The target is an Hpt domain-containing protein from Betaproteobacteria. The site lies on its helices and mixes a hydrophobic patch with polar and charged side chains. The binder is a helical minibinder of 74 residues. Every structure and outcome here comes from a predictive model, not a measurement, and real binding may differ.

Target sequence: MTDLADFEAKLKLLNAAYIADLPDRLQQIEQEWGQWPLDAWDDERFQTLHRMVHSLTGSGKTFGFALLSEVARTLEEYLKSLAQAKSVPGEEQRKRIKILLENLHQAIRQG

Starting binder: LSPFLRPLLVYLRPAYPEWMAEVEEEAEEIEEALGEEGEEIIEEKRASEESAFLFGAGDIYELAQRVDAAQAAQ

Predicted starting complex, target first:
Amino acid sequence: MTDLADFEAKLKLLNAAYIADLPDRLQQIEQEWGQWPLDAWDDERFQTLHRMVHSLTGSGKTFGFALLSEVARTLEEYLKSLAQAKSVPGEEQRKRIKILLENLHQAIRQG
Amino acid sequence: LSPFLRPLLVYLRPAYPEWMAEVEEEAEEIEEALGEEGEEIIEEKRASEESAFLFGAGDIYELAQRVDAAQAAQ
Repeated sequence: MTDLADFEAKLKLLNAAYIADLPDRLQQIEQEWGQWPLDAWDDERFQTLHRMVHSLTGSGKTFGFALLSEVARTLEEYLKSLAQAKSVPGEEQRKRIKILLENLHQAIRQG
Repeated sequence: LSPFLRPLLVYLRPAYPEWMAEVEEEAEEIEEALGEEGEEIIEEKRASEESAFLFGAGDIYELAQRVDAAQAAQ
């Protein structure tokens, strides 16, 4: 790369590709959450969902999507608190996670 | 050698120290609130944020490879 304008143009394409990819990322997170068992703690499902959200926390902050990264961080930390306690999510915890997932959807729409 | 990917890595490198400076600011607040009891929380926070940066950087690099490949095919 020797031309600043060429680099900046490709960077804009990269940002646009990231934005276009976000709905699919969220759908994967929602699908993983939808598979959580109701009757026993499942570490493997926690690790899978956590990795998805953790990656979104990182990429969101790096791409300058501060609200997205903050909401993802909040969800990640909530999931970790459940994992620490090995607490099977009950009705209240599931409602809280659903709200946090909705906040992720809203953060993507606001950019 | 890709003329996009190498400059991208250089472009992203300064984000790490800026990110970790924010984490250290937060760590100081935790230490003021909890003293020595906050040390384990601070260490987990540092590790988690460093991991988030690295995972995010990896995602960005993989996406950049796809963008670069798509343009080469045009």

At the start, the binder's first helix meets target F7, L11 and L14, while its second runs past target H54, T62 and F63. Each variant edits the binder and is compared with the parent, the best design so far, which stays in place until a variant beats it.

Q: Binder P7 rests against target F7, and binder S51 hydrogen-bonds to target H54. What follows from P to W at position 7 and S to Q at position 51?

A: Computed binding goes down. The model cannot place this variant reliably, so its contacts are unknown. Both side chains grow, and either may crowd the interface.

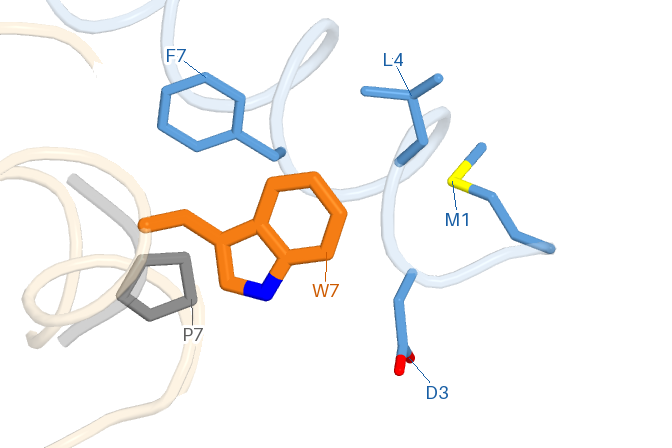
P to W at position 7 near target M1, D3, L4 and F7, with the old side chain gray, the new one orange and target residues blue. These views use one predicted model apiece and draw its polar contacts as dashes; a bond that most other predictions lack is treated as absent in the text.

Q: Binder K45 sits near the like-charged target R73, and binder I60 contacts target T62 and F63. How do K to E at position 45 and I to W at position 60 fare?

A: The pair is expected to hurt badly, and the binding mode becomes uncertain. Glutamate ought to suit a nearby arginine, so the bulky tryptophan is the likelier culprit, though neither edit is tested alone.

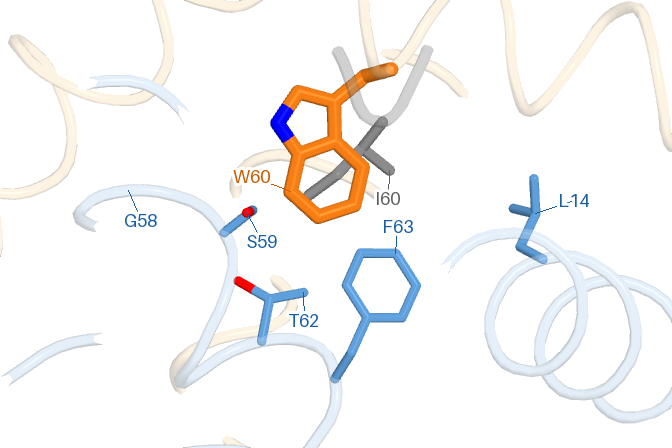
I to W at position 60, with target L14, T62 and F63.

Q: Binder L8 touches target F7 and L14, and binder K45 is still beside target R73. What about L to M at position 8 with K to R at position 45?

A: This variant is predicted to bind more weakly. Methionine keeps the same partners, and arginine keeps the charge repulsion. Some contacts appear elsewhere, but binder A64 and V67 lose target L14, suggesting a less favorable seating on the hydrophobic patch.

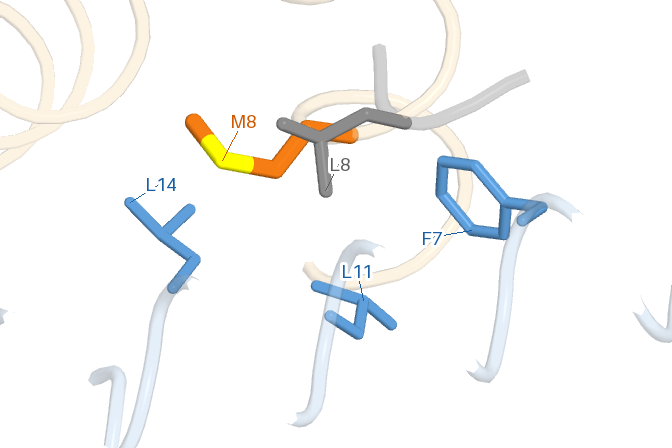
L to M at position 8, with target F7, L11 and L14.

Q: Binder P7 leans on target F7. What does P to G at position 7 do on its own?

A: The edit is predicted to be beneficial, and this variant becomes the parent. Glycine only grazes target F7, and binder L8 loses its contact with that ring. The contacts do not explain the gain; removing a rigid proline may let the helix settle.

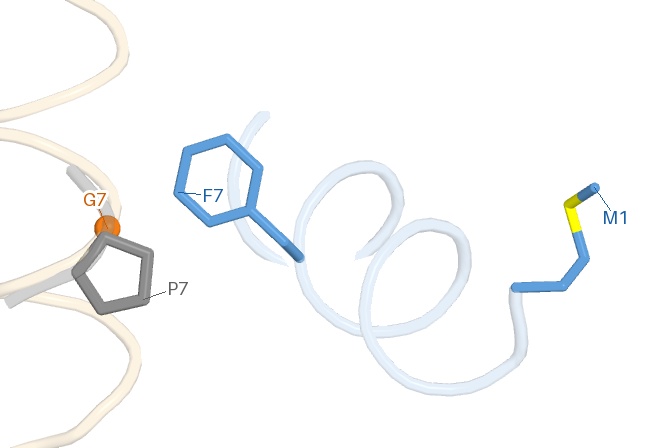
P to G at position 7, with target M1 and F7.

Q: Binder A52 touches target T57 and hydrogen-bonds through its backbone to target H54. Binder L63 lies against target L14, A17 and Y18. What comes of A to V at position 52 and L to Y at position 63?

A: Computed binding drops sharply, leaving no trustworthy model of the complex. Both edits add bulk at spots that may have little room to spare.

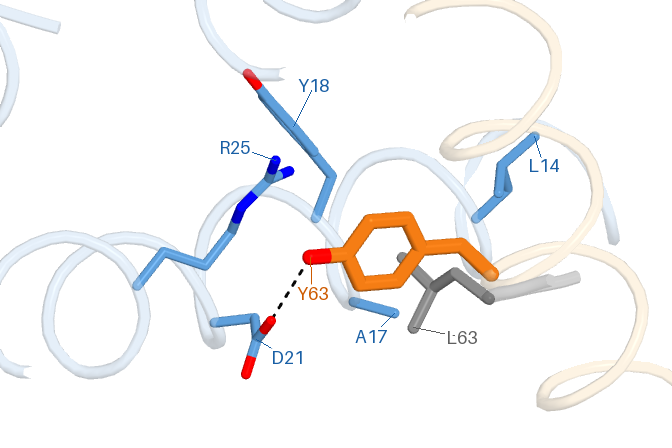
L to Y at position 63, with target L14, A17 and Y18.

Q: Binder Y11 contacts target F7 and L11, and binder A52 sits by target H54 and T57. What is the effect of Y to F at position 11 and A to N at position 52?

A: They are predicted to be strongly deleterious, and the binder's placement is unresolved. Asparagine may be too large for position 52, although the lost tyrosine hydroxyl could also matter.

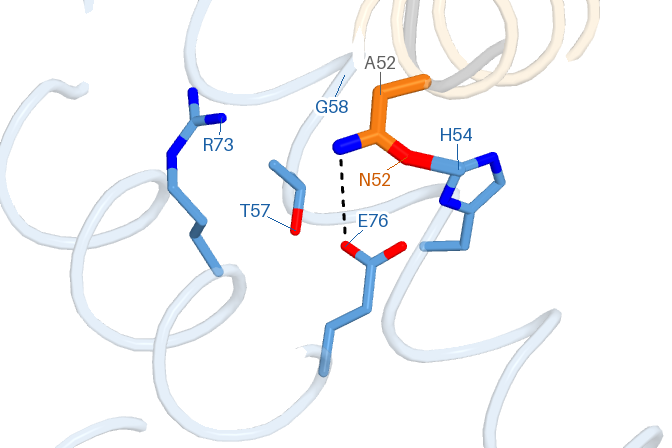
A to N at position 52, with target H54, T57 and E76.

Q: Binder L8 meets target L14, and binder F55 lies against target R51 and H54. How does the design respond to L to A at position 8 and F to L at position 55?

A: It is predicted to bind much more weakly, with no dependable pose. Both edits remove hydrophobic surface, and leucine lacks the flat face that an aromatic ring can offer histidine or arginine. Either loss could be responsible.

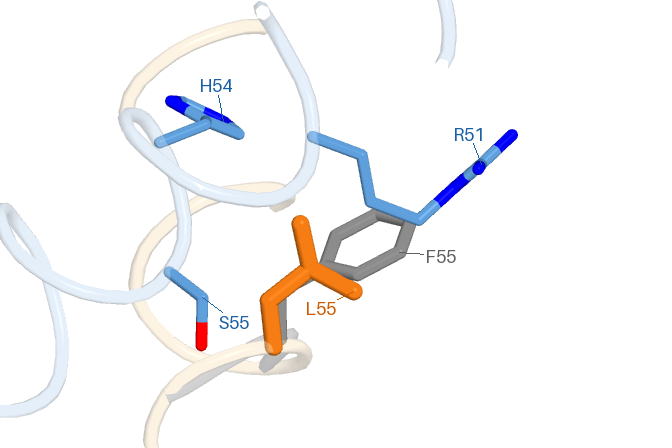
F to L at position 55, with target R51, H54 and S55.

Q: Binder E49 forms a salt bridge with target R73, and binder I60 touches target S59, T62 and F63. What happens with E to N at position 49 and I to T at position 60?

A: Computed binding falls steeply, and the model settles on no clear arrangement. Asparagine cannot form the salt bridge, while threonine is smaller and more polar than isoleucine, so the variant probably weakens both spots.

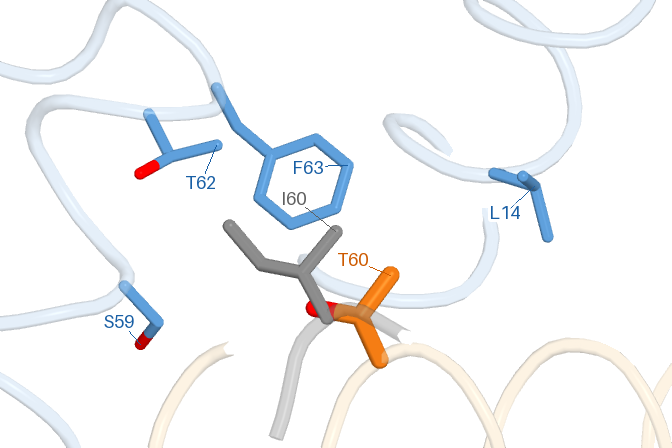
I to T at position 60, with target L14, S59, T62 and F63.

Q: Binder E49 pairs with target R73, and binder S51 bonds to target H54. What do E to Q at position 49 and S to K at position 51 bring?

A: These edits are expected to hurt greatly, and the docking is too uncertain to read. Removing an acid and adding a base plausibly suits this arginine- and lysine-rich surface poorly.

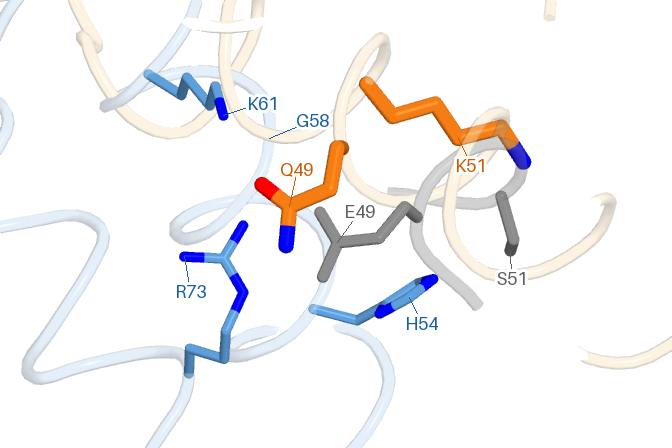
E to Q at position 49 and S to K at position 51, laid onto the parent's pose, with target H54, K61 and R73.

Q: Binder S48 only brushes target H54, E76 and K80, next to the bridge from binder E49 to target R73. What about S to R at position 48 and E to S at position 49?

A: The variant is predicted to bind far more weakly. Arginine lands against the like-charged target K80, and serine makes no lasting contact. Trading an attraction for a repulsion is the likely cause.

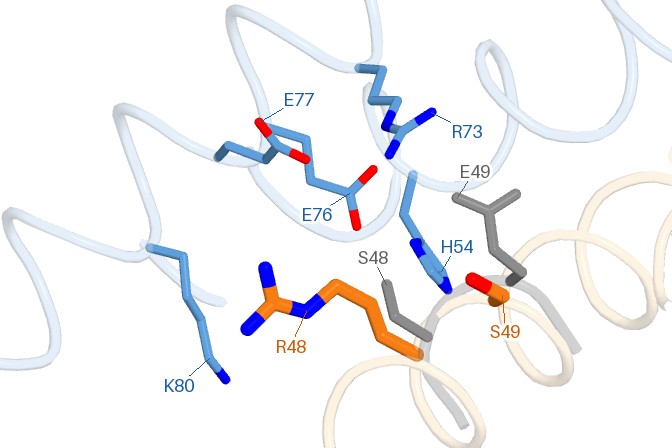
S to R at position 48 and E to S at position 49, with target R73, E76 and K80.

Q: Binder F53 makes only glancing contact with target G58 and T62. What does F to L at position 53 do?

A: Computed binding goes down a long way. Leucine skims the same residues and target K61. Binder F55 gains a backbone hydrogen bond, but binder F4 loses target L14 and binder E44 loses its bridge to target K80. The local contacts explain little; the ring may support the binder's own shape.

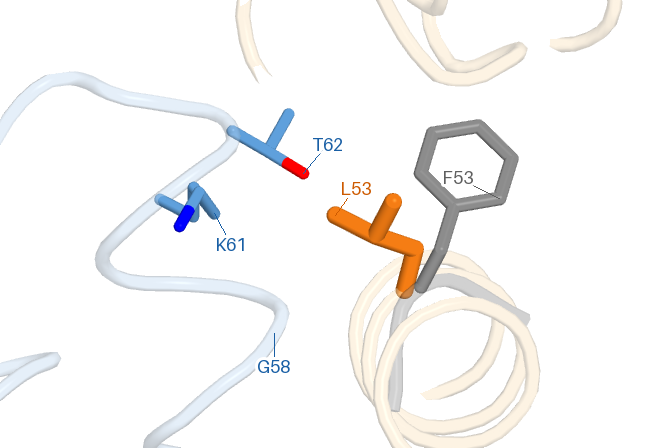
F to L at position 53, with target G58, K61 and T62.

Q: Binder F55 covers target R51 and H54, while binder R66 hardly reaches target D21 in this parent. How do F to K at position 55 and R to N at position 66 fare?

A: The pair is predicted to be deleterious. Lysine touches target H54 and S55 but not R51, and asparagine has no stable partner. Losing the ring, or the positive charge near target D21, may account for it.

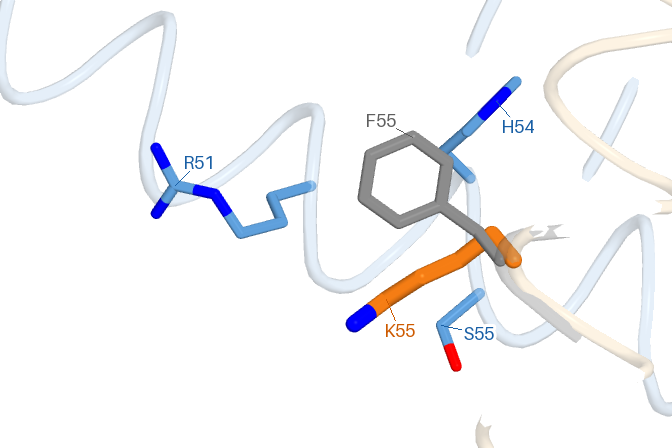
F to K at position 55, with target R51, H54 and S55.

Q: Binder F4 nestles among target F7, K10, L11 and L14. What follows from F to A at position 4?

A: This edit is expected to hurt severely. Alanine keeps only target K10, and a new hydrogen bond from binder Q71 to that lysine does not compensate. The ring appears to anchor the first helix on the hydrophobic patch.

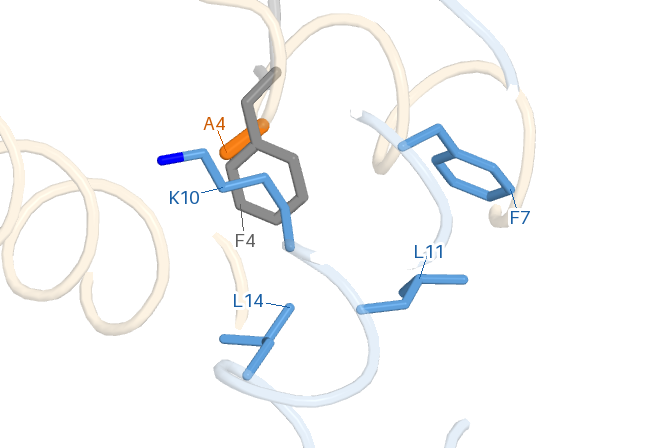
F to A at position 4, with target F7, K10, L11 and L14.

Q: Binder P17 has no consistent target contact, and binder W19 rests on target G58 and K61. What comes of P to R at position 17 and W to Y at position 19?

A: Computed binding goes up greatly, and both edits carry forward. Arginine stays off the target, and tyrosine keeps the tryptophan's partners. Binder E22 now lies against target K61, binder A52 against target H54, and binder F55 gains a backbone hydrogen bond to target S55, though the bridge from binder E44 to target K80 goes. A smaller ring or a backbone freed of proline may allow closer seating.

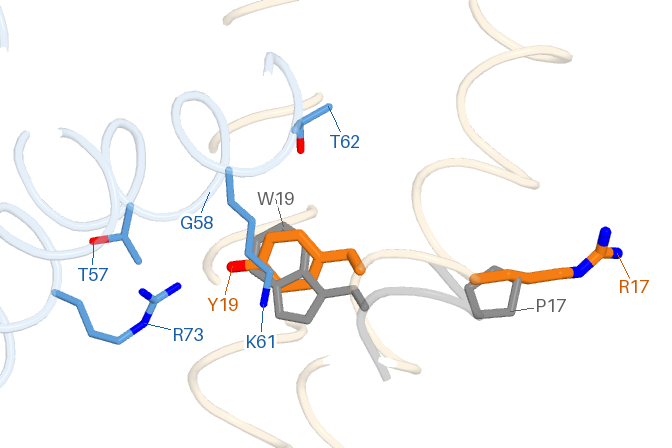
W to Y at position 19 and P to R at position 17, with target G58, K61 and T62.

Q: Binder E22 forms a salt bridge with target K61, and binder G56 lightly touches target S55, G58 and S59. What about E to Q at position 22 and G to N at position 56?

A: The variant is predicted to bind much more weakly, and its position on the target is in doubt. Glutamine gives up the charge pair, and asparagine may not fit where the helices pass close together.

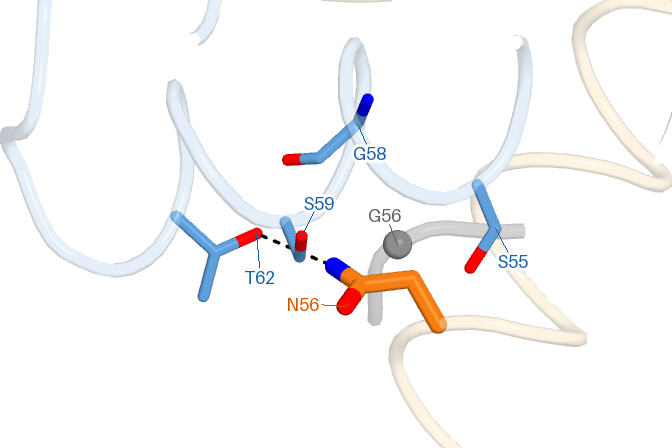
G to N at position 56, with target S55, G58 and S59.

Q: Binder P14 makes no regular target contact, and binder L63 meets target L14, A17 and Y18. What is the effect of P to L at position 14 and L to I at position 63?

A: Together they are expected to help, and this variant becomes the parent. Leucine 14 of the binder stays off the target, and isoleucine keeps the same partners. Binder I60 gains target L14 while binder V67 loses it. Subtle repacking or the loss of another proline could be the reason.

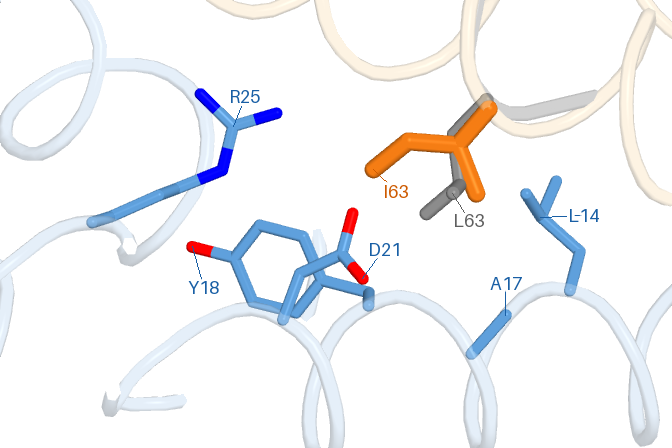
L to I at position 63, with target L14, A17 and Y18.

Q: Binder A64 touches target L14, and binder R66 now bridges to target D21. How do A to L at position 64 and R to F at position 66 fare?

A: They are predicted to be highly deleterious. The larger leucine scarcely meets target L14, and phenylalanine finds no partner. New hydrogen bonds form elsewhere, but binder F4 loses target L14. Added bulk may shift the binder just as the salt bridge disappears.

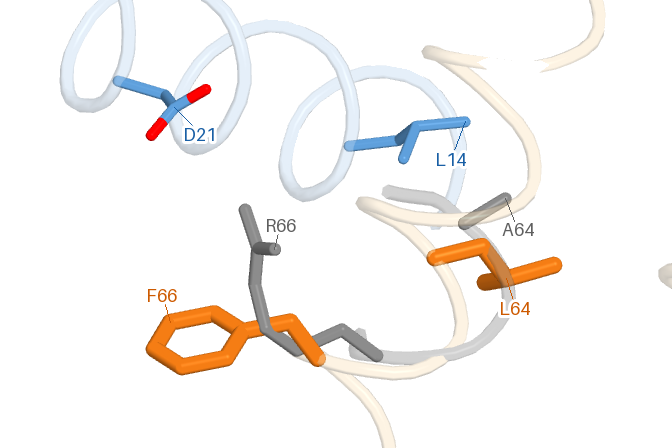
A to L at position 64 and R to F at position 66, with target L14 and D21.

Q: Binder E49 bridges to target R73, and binder A52 fits against target H54 and T57. What happens with E to D at position 49 and A to I at position 52?

A: Computed binding goes far down. Both residues keep their partners, yet binder Y19 loses target G58, and binder E22 and S51 fit less closely against target K61 and H54. Isoleucine may wedge the surfaces apart, or the shorter acid may pull them out of line.

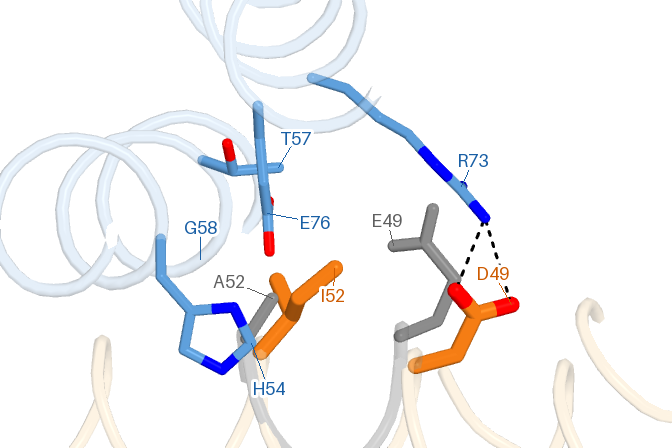
A to I at position 52 and E to D at position 49, with target H54, T57 and R73.

Q: With binder A52 against target H54 and T57, what does A to D at position 52 do alone?

A: It is expected to hurt a great deal. Aspartate hydrogen-bonds to target H54 but loses target T57 and approaches the like-charged target E76. The same neighboring contacts loosen as in the previous variant, suggesting that size is a problem as well as charge.

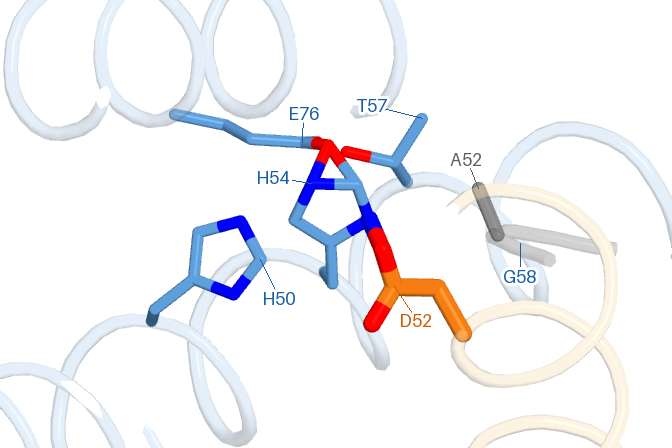
A to D at position 52, with target H54, T57 and E76.

The best design carries P to G at position 7, P to L at position 14, P to R at position 17, W to Y at position 19 and L to I at position 63. It has a confidently modelled interface and is predicted to bind far more tightly than the start.

Final binder: LSPFLRGLLVYLRLAYREYMAEVEEEAEEIEEALGEEGEEIIEEKRASEESAFLFGAGDIYEIAQRVDAAQAAQ

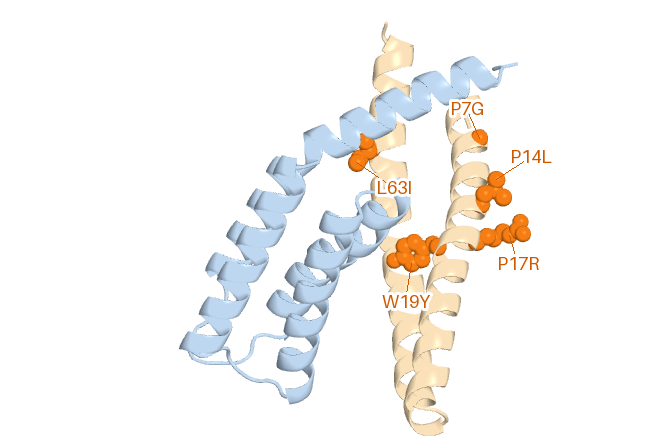
The final complex, with the target pale blue, the binder pale orange and the side chains that differ from the start as orange spheres.

The predictions favor covering the target's hydrophobic patch around F7, L14, Y18 and F63 with an aromatic ring at binder position 4 and medium aliphatic side chains at positions 8, 60 and 63. Around target H54 and G58, they favor small binder residues at 51, 52 and 56, tyrosine at 19, and phenylalanine at 53 and 55. Charges in the best design complement the target: binder E22, E49, D59, R66 and D68 pair with target K61, R73, R25, D21 and K10, respectively. Replacing the prolines at binder positions 7, 14 and 17 accompanies the predicted gains.

The predictions argue against shrinking binder F4 or F53, enlarging binder A52 or A64, removing salt bridges, and placing like charges near target E76 or K80. The evidence is firmest for positions 4, 7, 52 and 53, where an edit is tested alone; the rest comes from paired edits or modelled contacts.